The target is a Dabb family protein from Chloroflexota.

Target sequence: MYQRIVCFKFKAGTSPEVVQAHMADFRQLQDAMPYIVSYSGGLAISGDQGAPPGYDSLHYLTFSTLDDIDRYFAHDAHQRFITAHKDIWADVLVLNAEIDTV

Starting binder sequence: SEEEAREYLEKAVELFEEIVRELEAGEIDREAVQKLLGAFMYALIKVRRHAPPGGELVRRAEELFERLERRIEEAGAYDLLEHLQILAKNP

Backbone model:
């Protein structure tokens, strides 16, 4: 089982409505990609214990295999998401790890 | 396997050449190039998945990526350069 974390920093002046559309569109990627085992996401909370410093949103995904993460990258729905939203991104952070399940 | 990585690198070279042909066209079809950039980055991801870490195939994949960045920049297609760099972050 593999986890993927994606954090976005939005450009200054990005409206709350645009941010919510971005959140909704990311969540909806599951509808096109049944090999996404689970998804959760949210907006950063303020303070030292929130999302990584400087990021506004966090998306957490799980996959059964590394190949499924690669299938996610190449999927038309993901590529359209990038094209539709990339202009509002000031920064992106991606972390992938194997989940240690006992 | 290393053989799979070599096959993906060969695909990446073919895609590189196709992208360069599009960049050299009189009018660049940006949508077509963006699609090719996605396929190119997928192939490079697969090279890194199957190749020995820090080996020759990974180094060749990195060099090919840098060459593509230079060719896009030389064509003045800065929007496509930005797109490639976003894809490399694998969002």
């Amino acid at each position: 089982m593999y986890q993927r974390i994606v954090c976005f920093k939005f450009k200054a002046g990005t409206s709350p409505e645009v941010v919510q559309a971005h959140m909704a569109d990311f969540r909806q990627l599951q509808d096109a990609m049944p090999y996404i085992v689970s998804y959760s996401g949210g907006l950063a909370i303020s303070g030292d214990q929130g999302a990584p410093p400087g990021y506004d949103s966090l998306h957490y995904l799980t996959f059964s295999t590394l190949d499924d993460i690669d299938r996610y990258f190449a999927h038309d729905a993901h590529q359209r998401f990038i094209t539709a939203h990339k202009d509002i991104w000031a920064d992106v952070l991606v972390l992938n790890a194997e989940i240690d399940t006992v | 396997s290393e053989e799979e990585a070599r096959e993906y690198l060969e695909k990446a070279v073919e895609l590189f050449e196709e992208i360069v042909r599009e960049l050299e066209a009189g009018e660049i079809d940006r949508e077509a190039v963006q699609k090719l950039l996605g396929a190119f980055m997928y192939a490079l991801i697969k090279v890194r998945r199957h190749a020995p870490p820090g080996g020759e195939l990974v180094r060749r994949a990195e060099e090919l990526f840098e060459r593509l960045e230079r060719r896009i920049e030389e064509a003045g297609a800065y929007d496509l350069l930005e797109h490639l760099q976003i894809l490399a972050k694998n969002p």

All structures and binding outcomes here are predictions from modelling, not measurements.

## Mutant 1: Pro91Arg

Problem: With Pro91Arg, is the binder predicted to hold the target more firmly than the parent sequence (the best design so far) does?

Solution: Yes, more firmly, and the mutation is carried forward. At the binder's C-terminus, proline makes backbone hydrogen bonds to the target's Arg4, Tyr72 and His78 and rests against Ile82 and Trp89. Arginine keeps only the Arg4 bond and adds a backbone bond to Asn96. Removing proline's rigid ring may let the tail settle better against these strand residues.

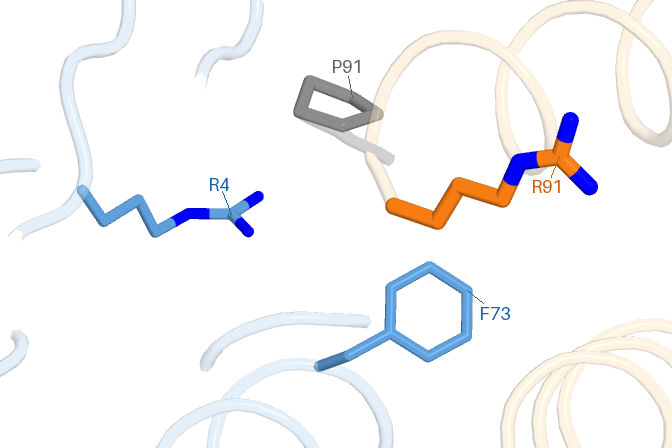
Pro91Arg near target Arg4 and Phe73, with the old binder laid onto the new pose, the old side chain gray, the new one orange and target residues blue. These views use one predicted model apiece and draw its polar contacts as dashes; the text goes by what most predictions agree on, which may be fewer bonds.

## Mutant 2: Lys46Asn

Problem: Give a verdict on Lys46Asn: is predicted binding tighter, looser or the same?

Solution: Much looser, so lysine stays. From the binder's second helix, Lys46 forms salt bridges with the target's Asp67 and Asp70. Asparagine, short and neutral, makes no lasting contact, and new polar contacts elsewhere apparently cannot compensate.

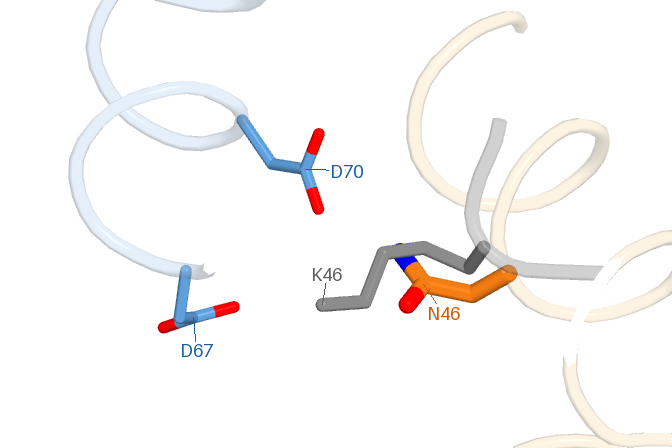
Lys46Asn with target Asp67 and Asp70.

## Mutant 3: Asn90Val

Problem: A colleague expects Asn90Val to bind more poorly than the parent sequence. Do the predictions agree?

Solution: No, it is predicted to bind more strongly, and it becomes the parent sequence. This residue ends the binder's fourth helix. Its backbone bond to the target's Arg4 survives, while its packing moves from Ile82 to Val92. A compact, nonpolar side chain probably suits this hydrophobic neighbour.

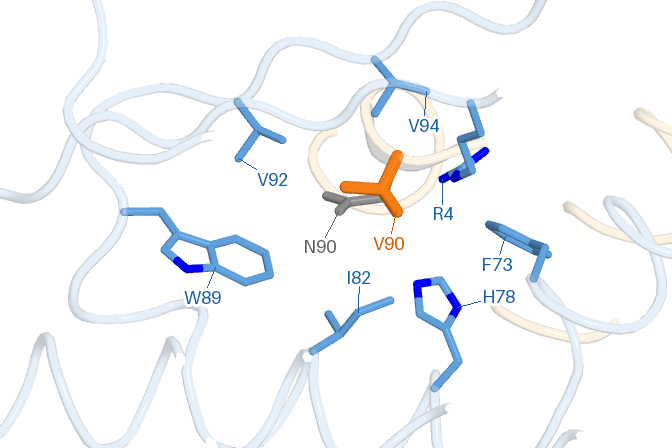
Asn90Val among target Arg4, Phe73, Ile82 and Val92.

## Mutant 4: Val90Arg

Problem: Would Val90Arg give the binder a firmer predicted hold?

Solution: No, a far weaker one, and valine is kept. Valine lies against the target's Val92, whereas the arginine mutant cannot be placed reliably on the target. A long, charged side chain may fit badly in this largely nonpolar spot, and the target's Arg4 could repel it.

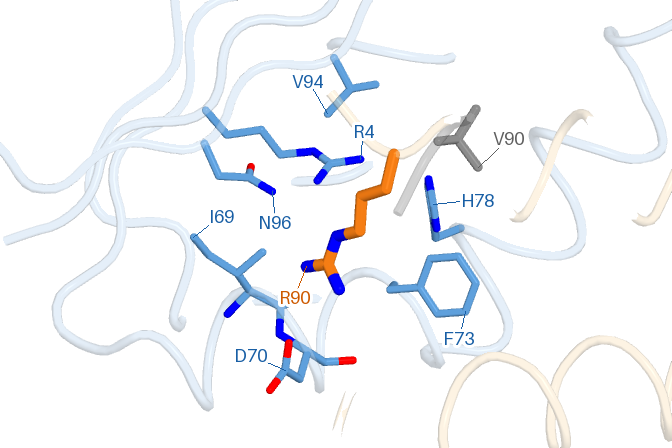
Val90Arg laid onto the earlier design's pose, near target Arg4, Phe73 and Val94.

## Mutant 5: Lys89Glu

Problem: Does Lys89Glu make modelled binding tighter, looser or the same?

Solution: Much looser, and the parent sequence stands. Lys89, in the binder's fourth helix, forms a salt bridge with the target's Asp91. With glutamate, no trustworthy binding arrangement emerges. The likely cause is the loss of that attraction, perhaps compounded by repulsion between the acids.

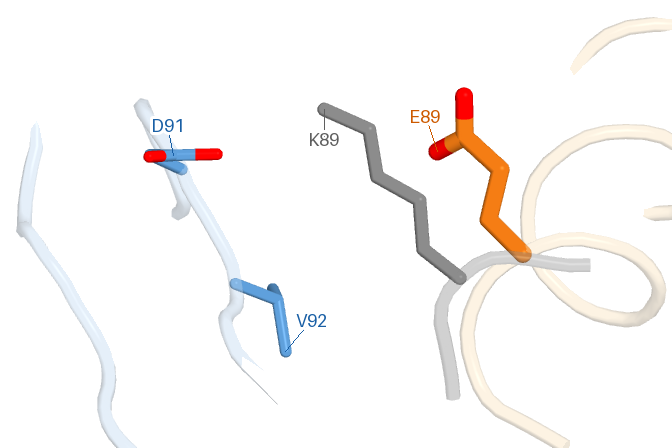
Lys89Glu with target Asp91 and Val92.

## Mutant 6: Lys46Tyr

Problem: Is it true, as a colleague thinks, that Lys46Tyr lowers predicted affinity?

Solution: Yes, sharply, so it is dropped. Tyrosine gives up the salt bridges to the target's Asp67 and Asp70 and finds no stable partner. With both a small and a large neutral residue faring badly, positive charge appears to be what counts here.

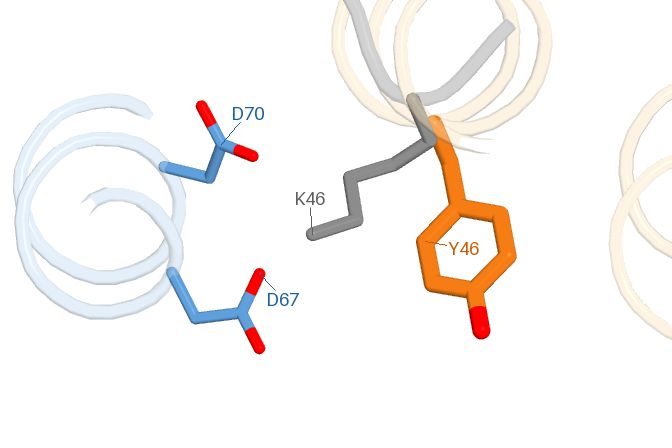
Lys46Tyr with target Asp67 and Asp70.

## Mutant 7: Arg91Gln

Problem: With Arg91Gln, is the binder expected to grip the target more firmly?

Solution: No, much less firmly, and arginine remains. Like arginine in the parent sequence, glutamine touches the target's Phe73 and bonds to Arg4 through its backbone, but the Asn96 bond disappears. Elsewhere, binder His83 loses its hydrogen bond to target Lys86, and binder Asp79 pairs with that lysine while nearing the like-charged target Asp87. The penalty may reflect this wider rearrangement as well as the lost charge.

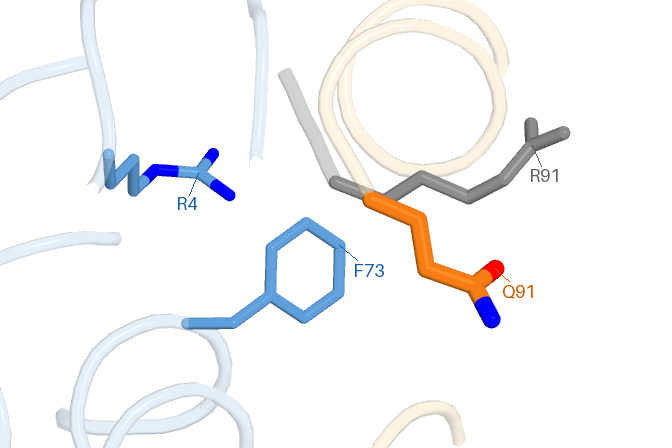
Arg91Gln with target Arg4 and Phe73.

## Mutant 8: Gly38Leu

Problem: What is the predicted verdict on Gly38Leu: tighter, looser or the same?

Solution: Far looser, so glycine is retained. Gly38, in the binder's second helix, only grazes the target's Phe73 and Gln79. The leucine mutant yields no dependable model of the complex, which suggests there is too little room for a bulky side chain.

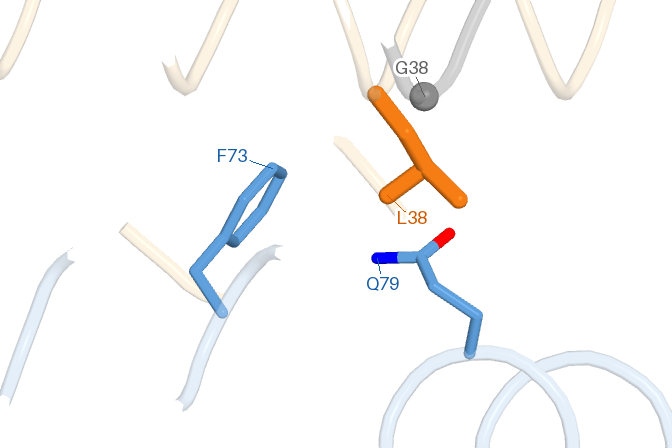
Gly38Leu laid onto the earlier design's pose, near target Phe73 and Gln79.

## Mutant 9: Lys89Leu

Problem: A colleague suspects that Lys89Leu binds more poorly than the parent sequence. Does the modelling bear this out?

Solution: Yes, predicted binding is much poorer, and lysine stays. Leucine cannot form the salt bridge to the target's Asp91, and again the binder's placement is uncertain. Since leucine is uncharged, losing the attraction seems sufficient even without repulsion.

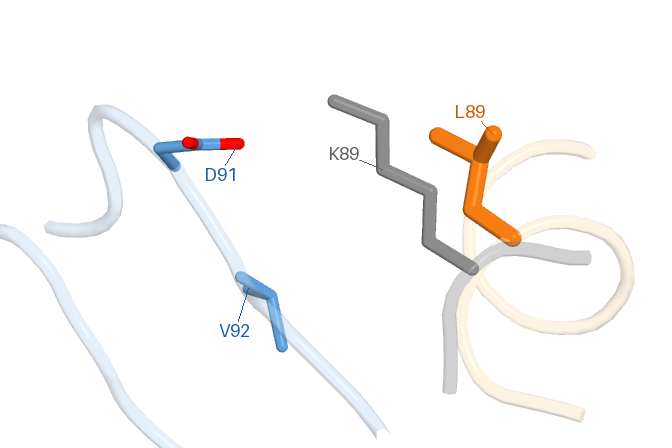
Lys89Leu with target Asp91 and Val92.

## Mutant 10: Ile45Asp

Problem: Would the binder hold on more firmly in the model with Ile45Asp?

Solution: No, far less firmly, and the mutation is discarded. Ile45, in the binder's second helix, sits against the target's Asp70 and Phe73. Aspartate loses this packing and brings a negative charge close to Asp70. Both changes probably hurt.

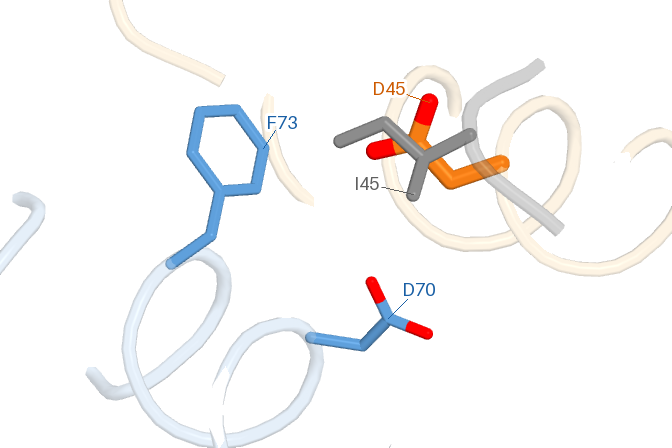
Ile45Asp with target Asp70 and Phe73.

## Mutant 11: Arg67Glu

Problem: Give a verdict on Arg67Glu: is computed binding tighter, looser or the same?

Solution: Tighter, and this mutant becomes the parent sequence. Position 67 lies in the binder's third helix, where neither residue makes lasting contact with the target. The contacts do not explain the gain, though an effect on the binder's fold or overall charge is possible.

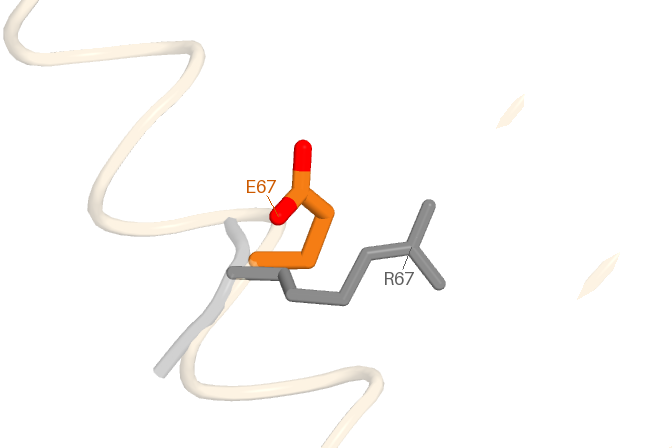
Arg67Glu, with no target residue close enough to be drawn.

## Mutant 12: Tyr42His

Problem: Is a colleague right to expect poorer binding from Tyr42His?

Solution: No, predicted binding is comparable, and the parent sequence is unchanged. Tyr42, in the binder's second helix, covers the target's Asp70 and Ala74. Histidine does likewise and also touches Phe73, so its smaller ring seems an adequate substitute.

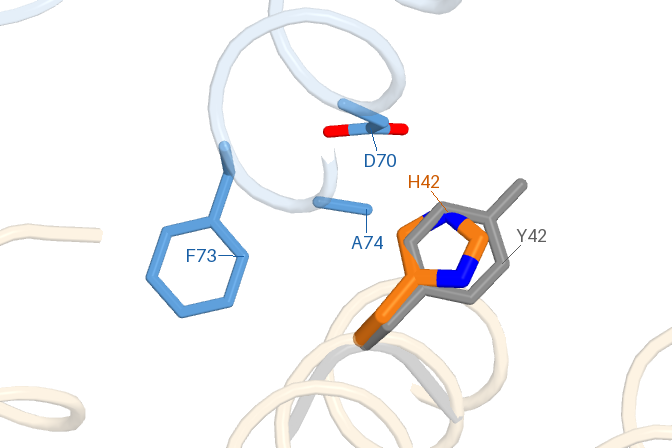
Tyr42His with target Asp70, Phe73 and Ala74.

## Mutant 13: Ala25Glu

Problem: Is the binder predicted to hold the target more firmly with Ala25Glu?

Solution: No, about as firmly as before, so alanine is kept. Neither residue engages the target from this binder loop, which probably explains the tolerance. Binder His83 stops packing against target Lys86, at no evident cost.

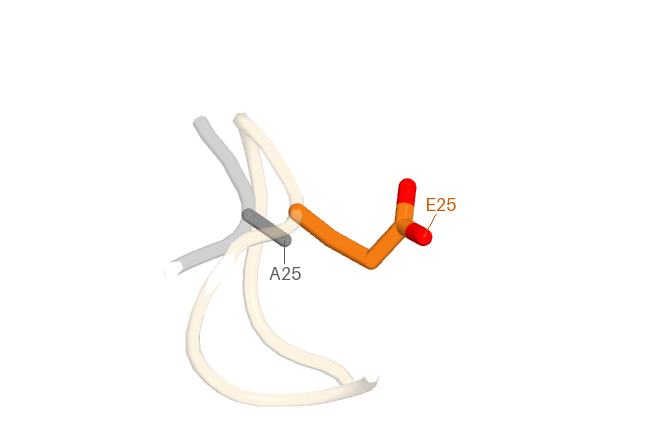
Ala25Glu, with no target residue close enough to be drawn.

## Mutant 14: Arg91Trp

Problem: Tighter, looser or the same: what is predicted for Arg91Trp?

Solution: Much looser, and arginine stays. Tryptophan preserves the backbone bonds to the target's Arg4 and Asn96 and the contact with Phe73, and even adds a hydrogen bond to Asp70. Only the packing of binder His83 against target Lys86 is lost, so the contacts hardly explain the drop. Proline, glutamine and tryptophan all lack arginine's positive charge, which may matter near Asp70, although no salt bridge is seen.

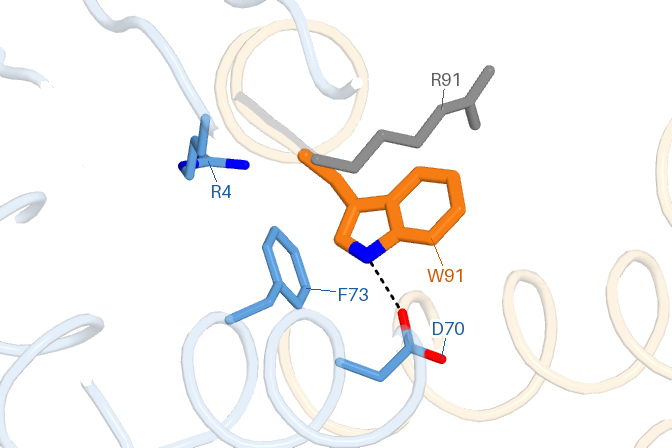
Arg91Trp with target Arg4, Asp70 and Phe73.

## Mutant 15: Tyr42Ser

Problem: A colleague thinks Tyr42Ser weakens binding relative to the parent sequence. Do the predictions agree?

Solution: Yes, it is predicted to bind far more weakly and is not kept. Serine touches the target's Phe73 but no longer covers Asp70 or Ala74, and binder Lys46 loses its salt bridges to Asp67 and Asp70. A ring at position 42, whether tyrosine or histidine, may help keep that lysine in place.

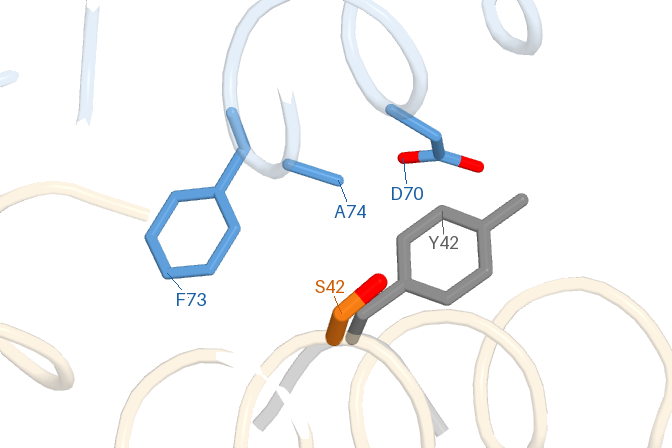
Tyr42Ser with target Asp70, Phe73 and Ala74.

## Mutant 16: Gln34Ser

Problem: Would Gln34Ser strengthen the binder's predicted hold?

Solution: No, it is about as firm as before, and glutamine remains. Gln34, in the binder's second helix, just brushes the target's Thr83 and Lys86, while serine makes no consistent contact. Such a marginal touch seems to contribute little.

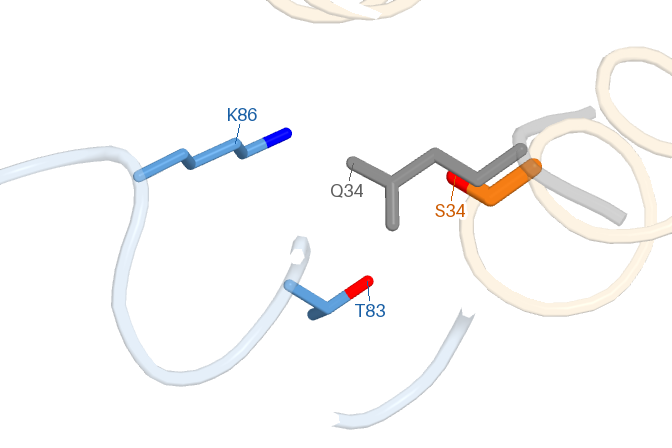
Gln34Ser with target Thr83 and Lys86.

## What the target wants

The best design carries Pro91Arg, Asn90Val and Arg67Glu. Its modelled interface is confident, and it is predicted to bind far better than the starting binder.

Final binder sequence: SEEEAREYLEKAVELFEEIVRELEAGEIDREAVQKLLGAFMYALIKVRRHAPPGGELVRRAEELFEELERRIEEAGAYDLLEHLQILAKVR

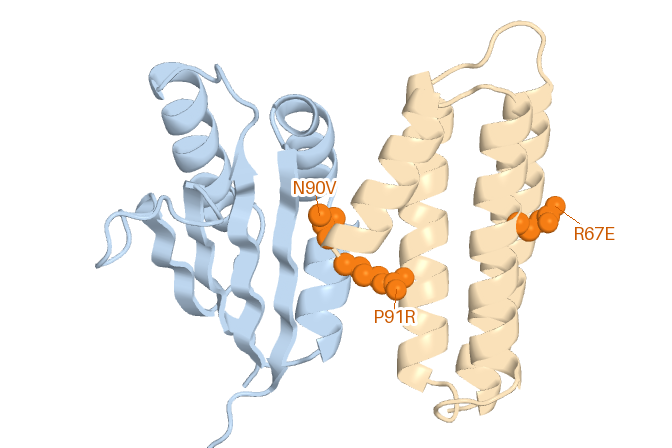
The whole final complex, with the target pale blue, the binder pale orange and the side chains that differ from the start as orange spheres.

The predictions favor positive charges facing the target's acids: binder Lys46 against Asp67 and Asp70, and binder Lys89 against Asp91. They also favor nonpolar packing around the target's Phe73, with isoleucine at binder position 45, a ring at 42 and space left by glycine at 38. Binder Met41 and Leu87 also contact Phe73, Arg49 pairs with Asp70, and His83 and Ile86 meet Lys86, though none of these is tested by mutation.

At the binder's tail, the predictions favor a compact hydrophobic residue at 90, against the target's Val92, and arginine at 91, with the backbone bonding to the target's Arg4 and Asn96. Glutamate at binder position 67 helps for unclear reasons, while 25 and 34 tolerate the changes tried. The predictions argue against removing the positive charge at binder positions 46, 89 or 91, and against bulk at 38, serine at 42, an acid at 45 or arginine at 90.